Q: Which surface of the target does this nanobody cover?

A: The target is a bacterial HicB-like antitoxin domain protein. The nanobody lies across its strands, an acidic loop and the edge of a helix. All structures and binding effects described here are computed predictions, not measurements.

Q: These are the starting sequences, each numbered sequentially rather than by an antibody scheme.

Target: MKYRVIIEQDEDGMYVVHCPSLPGCVSQGRTRDEARANIRDAIAGYLASLREHGEAVPPPIEEEIVEVGA

Binder: QVQLQESGGGLVAAGGSLRLSCAASGNNVKLPQSGWYRQAPGKERELVASIFSSIVTYYADSVKGRFTISRDNAKNTVYLAMASLKPEDTAVYYCAAAPGRPGITTFLLEEDYDYWGQGTQVTVSS

Co-folded model of the target and the binder:
Amino acid sequence: MKYRVIIEQDEDGMYVVHCPSLPGCVSQGRTRDEARANIRDAIAGYLASLREHGEAVPPPIEEEIVEVGA
Amino acid sequence: QVQLQESGGGLVAAGGSLRLSCAASGNNVKLPQSGWYRQAPGKERELVASIFSSIVTYYADSVKGRFTISRDNAKNTVYLAMASLKPEDTAVYYCAAAPGRPGITTFLLEEDYDYWGQGTQVTVSS
């Protein structure tokens, strides 16, 4: 299953990453690769918790790329 | 040794506004994970809002659209702006913070916060 994540740098240069379809699922890293690995682990734990409590997994967010002229 | 101090609570009429502040002191440790919890008499403490760094926020459904969490890193202070207050918002409000951990950070769970303030009372009269 694929989950979209958003990676942004804060004012200290730390990469902060979150998963929009999983409310509260966030992680960070000093490099983009570290942040990616950490959010992967956070998503896995989040999903395991949902399954353990018998809760439905939110569907992935649908997205489209829209081309504009300018 | 980290200490968190809440301020800005008080008595306000329904429909009014308050801004809570949570100042962190006594450390060199960054606390990107911050949140506000509240506890009304006879009820369980519940999450109101959380912020990670200055980038990711979460709000409980009961306050979404009325409350705003924000952070000023230069002052080591987290804010909770509360608008359109209702009597059911009456509670002791606690701020909480943590340095955050890689891999298992949901920033929504009480057990993931290391530091807690003493609380500030917010009372909304009808």
């Amino acid at each position: 299953m694929k989950y979209r994540v958003i990676i942004e740098q804060d004012e200290d240069g730390m990469y902060v990453v979150h998963c929009p379809s999983l409310p509260g699922c966030v992680s960070q890293g000093r490099t983009r690769d570290e942040a990616r690995a950490n959010i992967r682990d956070a998503i896995a734990g989040y999903l395991a918790s949902l399954r353990e409590h018998g809760e439905a997994v939110p569907p992935p967010i649908e997205e489209e790329i829209v081309e504009v002229g300018a | 040794q980290v200490q968190l101090q809440e301020s800005g609570g008080g008595l306000v009429a329904a429909g009014g506004s308050l801004r809570l502040s949570c100042a962190a002191s006594g450390n060199n440790v960054k606390l990107p994970q911050s949140g506000w919890y509240r506890q009304a008499p006879g009820k369980e403490r519940e999450l109101v809002a959380s912020i990670f760094s200055s980038i990711v926020t979460y709000y409980a459904d009961s306050v979404k659209g009325r409350f705003t969490i924000s952070r000023d890193n230069a002052k080591n202070t987290v804010y909770l702006a509360m608008a359109s207050l209702k009597p059911e918002d009456t509670a002791v409000y606690y701020c909480a913070a943590a340095p955050g951990r890689p891999g298992i950070t949901t920033f929504l769970l009480e057990e993931d916060y290391d530091y807690w303030g003493q609380g500030t009372q917010v009372t909304v009269s009808s």

How do they meet?

A: The binder's CDR1 reaches target Asp12, CDR2 covers the strands around Val16, and CDR3 runs along Gly24 and Val26 toward the helix.

Q: The first variant makes two CDR3 changes, T106L and L109P. Thr106 rests against target Tyr46, while Leu109 has no steady contact. Which binds more tightly, this variant or the starting design?

A: The starting design is predicted to, and it remains the lead. The variant has no reliable pose. Proline may distort the loop, or leucine may fit poorly.

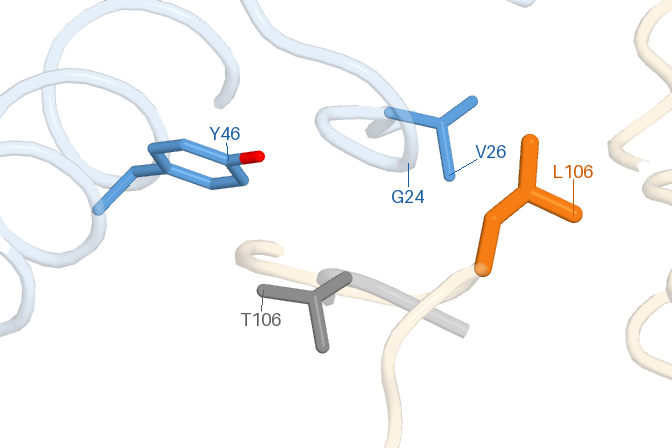
T106L, laid onto the earlier pose near target Gly24, Val26 and Tyr46, with the old side chain gray, the new one orange and target residues blue. The close-ups each come from a single predicted structure, whose polar contacts are dashed; only those that persist from model to model count as bonds in the text.

Q: Binder Thr105 touches target Val26 and shares a backbone hydrogen bond with it. How does binding shift, if at all, with T105I?

A: Predicted binding hardly shifts, so the lead stays. Ile105 loses the Val26 contacts and only grazes Gly24, which suggests they are dispensable.

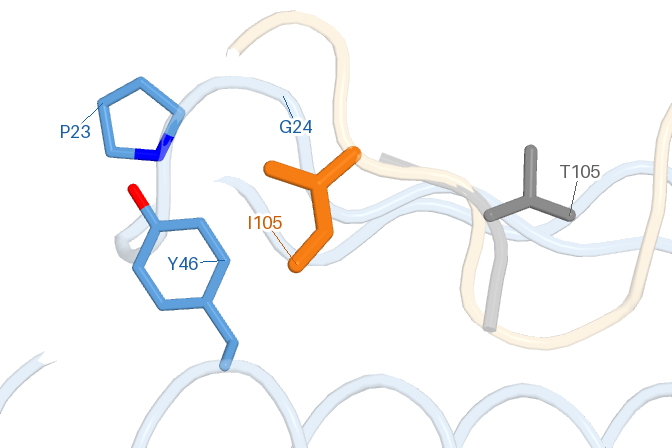
T105I near target Pro23, Gly24 and Tyr46, with the old binder laid onto the new pose.

Q: Binder Lys30 forms a salt bridge with target Asp12, and Gly103 brushes Ser27, Asn38, Asp41 and Ala42. Is the target bound less tightly after K30Q and G103S?

A: No, about equally in the model, and neither change is kept. Gln30 gives up the salt bridge, while Ser103 hydrogen-bonds to the backbone of Asn38 and Ala42. Binder Pro102 and Ile104 also gain backbone bonds to the target, so gains may offset the loss.

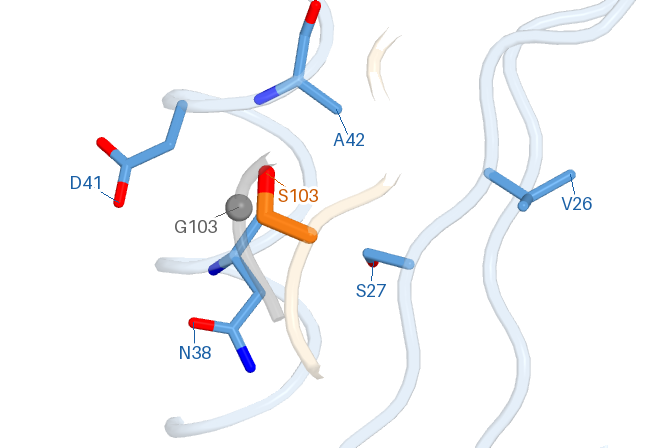
G103S with target Val26, Ser27, Asn38, Asp41 and Ala42.

Q: Ser54, in CDR2, lightly touches target Glu11. Is binding lost with S54V?

A: Yes, predicted binding declines, and the change is dropped. No dependable pose emerges. A branched, nonpolar side chain may be a poor neighbor for the glutamate, or may strain the CDR2 turn.

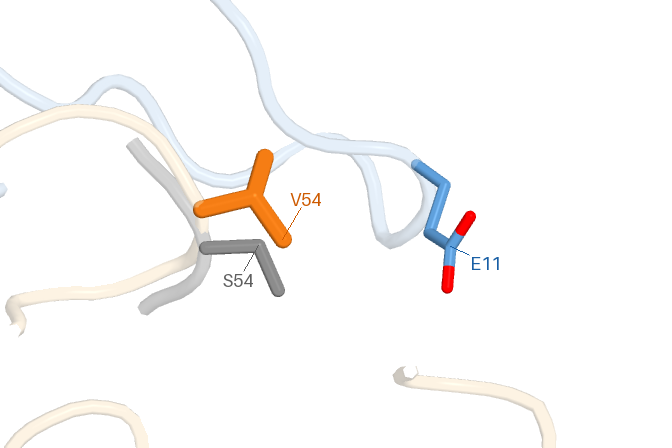
S54V beside target Glu11.

Q: Binder Phe52 lies on target Val16, Val26 and Gln28, and Thr105 bonds to the Val26 backbone. Is F52Y with T105Q neutral?

A: Yes, roughly neutral in the prediction, leaving the lead unchanged. Tyr52 keeps the ring's contacts and adds a hydrogen bond to Gln28. Gln105 makes only glancing contacts, and binder Val56 slips off Val26, perhaps canceling any gain.

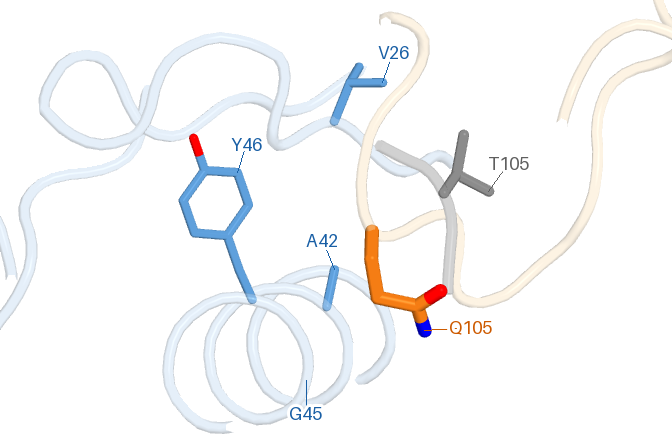
T105Q with target Val26, Ala42, Gly45 and Tyr46.

Q: Binder Ser53 hydrogen-bonds to target Asp10. Following S53K, how does the variant compare with the current lead?

A: It is predicted to bind worse, with no convincing pose, and is set aside. Lysine complements the acidic loop in charge, but is probably too long to replace a small hydroxyl here.

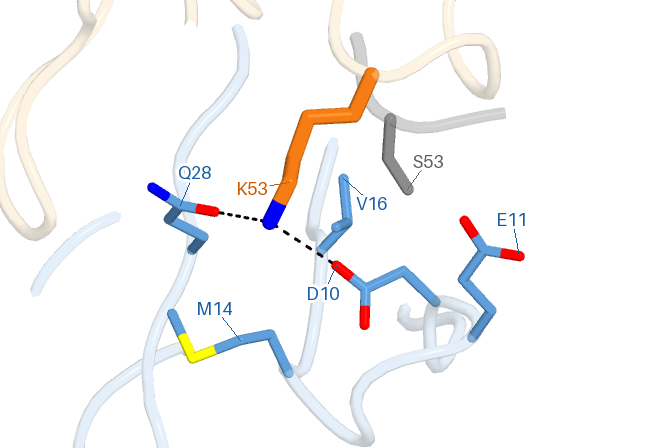
S53K with target Asp10, Glu11, Met14, Val16 and Gln28.

Q: Binder Ser54 grazes target Glu11, and Ile55 sits against Glu8, Asp10 and Val16. Which binds more tightly, the variant with S54H and I55N or the current lead?

A: The current lead, by prediction, so it stays. The variant's placement is uncertain. Asparagine may give up useful nonpolar cover over Val16, although the histidine could also be responsible.

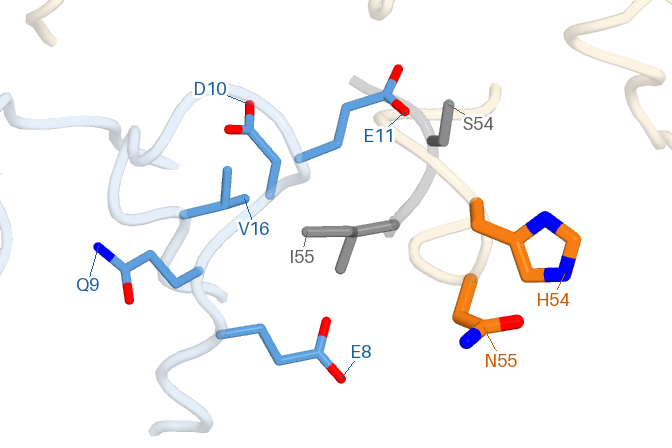
S54H and I55N with target Glu8, Gln9, Asp10, Glu11 and Val16.

Q: Pro32, in CDR1, only just reaches target Gln28. How does binding shift with P32M?

A: Predicted binding shifts upward, and this variant becomes the current lead. Met32 settles against Gln28. Binder Lys30 adds a salt bridge to Asp10, and Ser54 now hydrogen-bonds to Glu11. The longer, flexible side chain probably fills a gap, and removing proline may let CDR1 seat better.

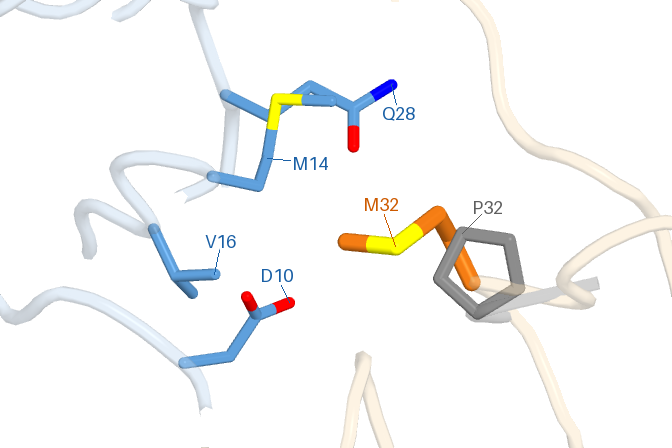
P32M with target Asp10, Met14, Val16 and Gln28.

Q: In this lead, Ile104 skims target Val26, Ser27 and Ala42, and Thr106 hydrogen-bonds to the Gly24 backbone. Is the target bound less tightly after I104Y and T106N?

A: No, more tightly in the model, and both changes are carried forward. Tyr104 lies against Gly45 and Tyr46 on the helix, and Asn106 rests on Gly24. Neighboring contacts rearrange, with binder Leu108 replacing Tyr58 at target Pro23. Glycine's lack of a side chain plausibly leaves room for the ring, but the two changes share the credit.

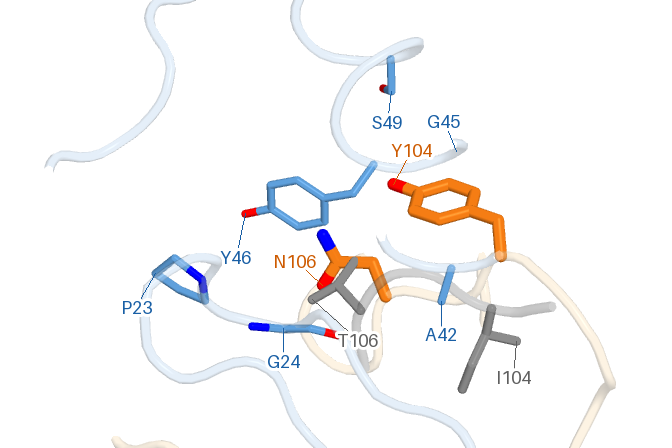
I104Y and T106N near target Pro23, Gly24, Gly45 and Tyr46, with the old binder laid onto the new pose.

Q: Binder Phe52 now covers target Val16, Val26, Ser27 and Gln28, and Leu108 covers Pro23 and Gly24. Is binding lost with F52Y and L108K?

A: Yes, it is expected to weaken, so neither is kept. Tyr52 loses Gln28, while Lys108 retains leucine's partners. Since tyrosine was tolerated in an earlier pairing, a charge on this nonpolar patch is the likelier problem.

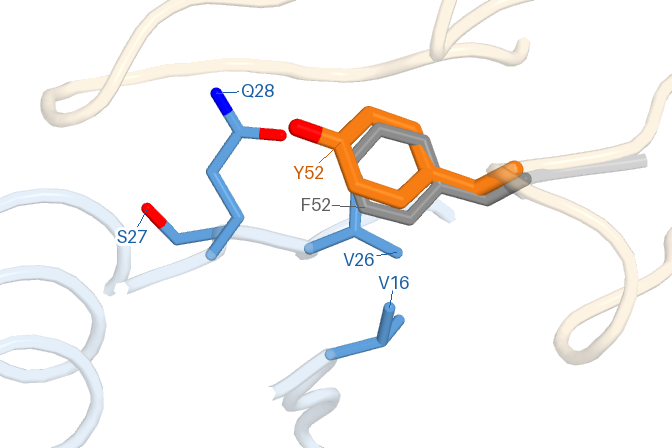
F52Y with target Val16, Val26, Ser27 and Gln28.

Q: Binder Lys30 forms salt bridges with target Asp10 and Asp12. Is K30R neutral?

A: Yes, it is computed to be about neutral, and lysine stays. Arg30 keeps both bridges and leans on Asp12, so either positive side chain seems to serve.

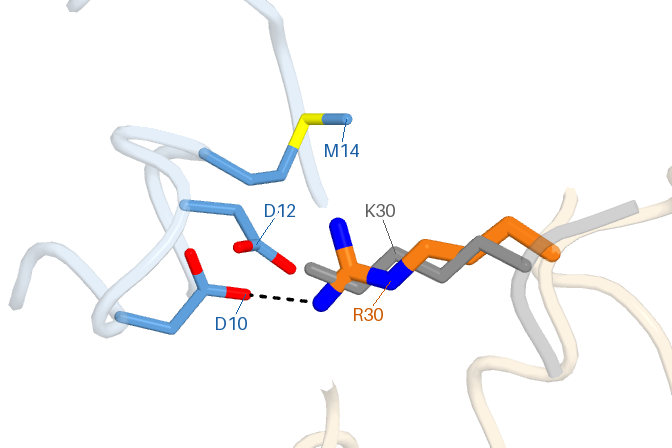
K30R with target Asp10, Asp12 and Met14.

Q: Binder Val56 touches target His18. Phe107 lies over Gly24 and Val26, with a backbone hydrogen bond to Gly24. Following V56M and F107Q, how does the variant compare with the current lead?

A: It is predicted to bind far worse and is discarded. Met56 still touches His18, and Gln107 keeps the backbone bond but loses the ring's packing. That lost nonpolar cover is the likeliest cause, though methionine may contribute.

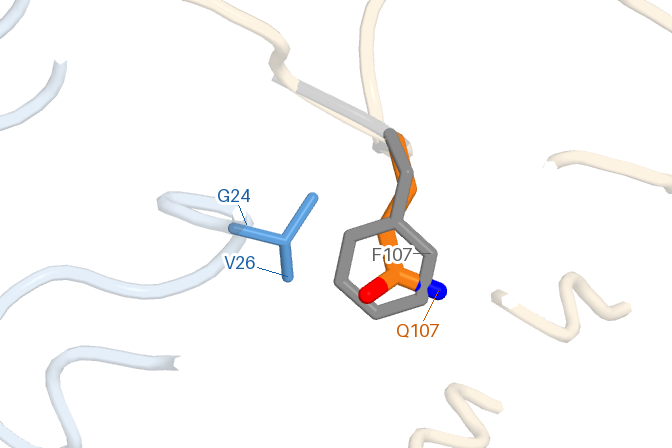
F107Q with target Gly24 and Val26.

Q: Binder Gly100 brushes target Gln28, and Glu110 has no lasting contact. Which binds more tightly, the variant with G100P and E110A or the current lead?

A: Neither; the predictions look equivalent, and the lead stands. Pro100 presses on Gln28 and the backbone of binder Arg101 bonds to it, while Ala110 stays clear. These extra contacts apparently add little.

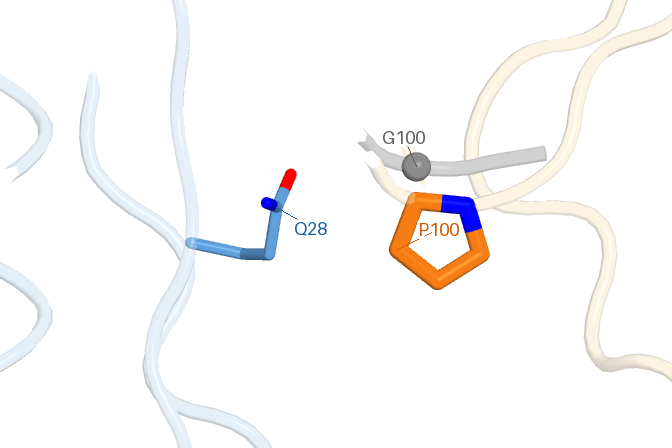
G100P beside target Gln28.

Q: Binder Ser54 hydrogen-bonds to target Glu11, and Asp112 has no steady partner. How does binding shift with S54N and D112F?

A: It shifts upward in the prediction, and this variant becomes the current lead. Asn54 keeps the hydrogen bond and also nestles against Glu11. Binder Ser53 fits closer to Asp10, though framework Asp72 now approaches the like-charged Glu11. The amide may suit this loop better, but Phe112, despite making no steady contact, could help by reshaping CDR3 or removing a negative charge.

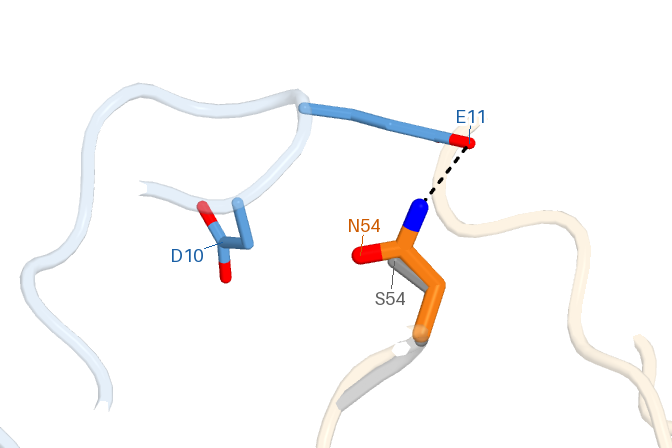
S54N with target Asp10 and Glu11.

Q: Binder Lys30 pairs with target Asp10 and Asp12, and Tyr104 lies on Gly45, Tyr46 and Ser49. Is the target bound less tightly after K30M and Y104E?

A: Yes, far less tightly by prediction, and both changes are rejected. Met30 loses the salt bridges, and Glu104 merely grazes Ala42. Two anchors disappear together, so their shares of the decline cannot be separated.

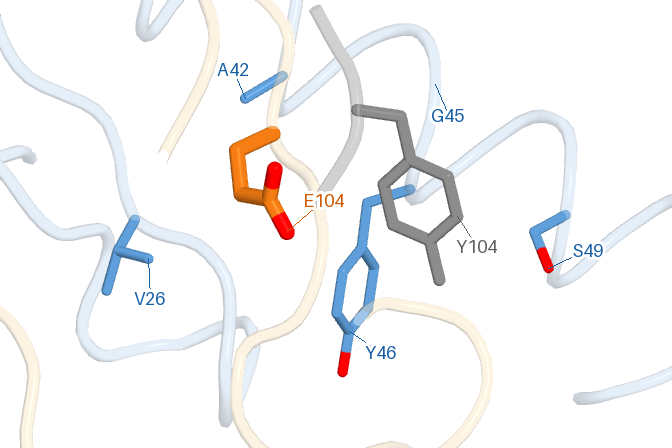
Y104E with target Val26, Ala42, Gly45, Tyr46 and Ser49.

Q: Binder Lys30 bridges those same aspartates, and Phe107 covers target Gly24 and Val26. Is binding lost with K30R and F107D?

A: Yes, modeled binding declines, and the lead is unchanged. Arg30 keeps both bridges. Asp107 retains the backbone bond and touches Val26, but no longer packs against Gly24. K30R alone was neutral on the previous lead, which points to the charged replacement for the ring.

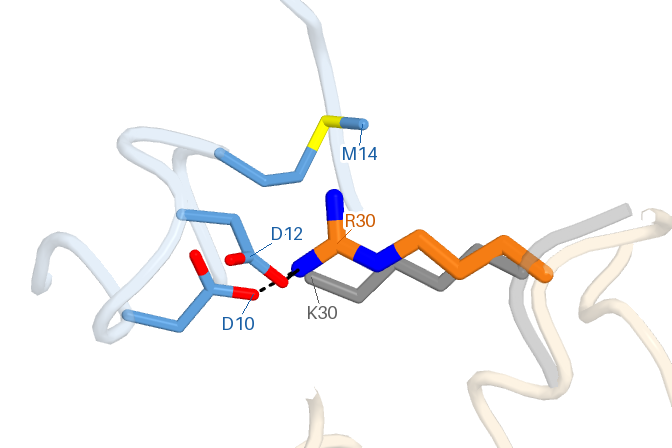
K30R with target Asp10, Asp12 and Met14.

Q: Which design is best overall?

A: The one carrying P32M, S54N, I104Y, T106N and D112F. It is predicted to bind far better than the starting design, with a confidently modeled interface.

Final binder: QVQLQESGGGLVAAGGSLRLSCAASGNNVKLMQSGWYRQAPGKERELVASIFSNIVTYYADSVKGRFTISRDNAKNTVYLAMASLKPEDTAVYYCAAAPGRPGYTNFLLEEFYDYWGQGTQVTVSS

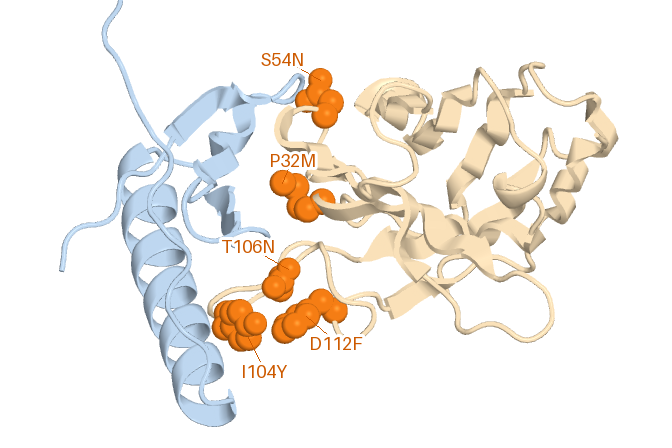
The whole final complex, with the target pale blue, the binder pale orange and side chains that differ from the start as orange spheres.

Q: What does this target want from a binder?

A: At the target's acidic loop, the predictions favor compact hydrogen-bonding side chains: binder Ser53 for Asp10 and Asn54 for Glu11. Lysine or arginine at binder position 30 pairs with Asp10 and Asp12, though glutamine was tolerated alongside G103S.

Across the strands, they favor nonpolar cover, with Met32 on target Gln28, and Phe52 and Ile55 around Val16. In CDR3, they favor Tyr104 against the helix and Phe107 and Leu108 over the target's Pro23 to Val26 stretch. Position 105 is forgiving, while the individual value of Asn106 and Phe112 is unresolved.

The clearest things to avoid are lysine at binder position 53 and valine at 54. Paired changes also argue against polar or charged replacements at 55, 107 and 108, glutamate at 104, and T106L together with L109P.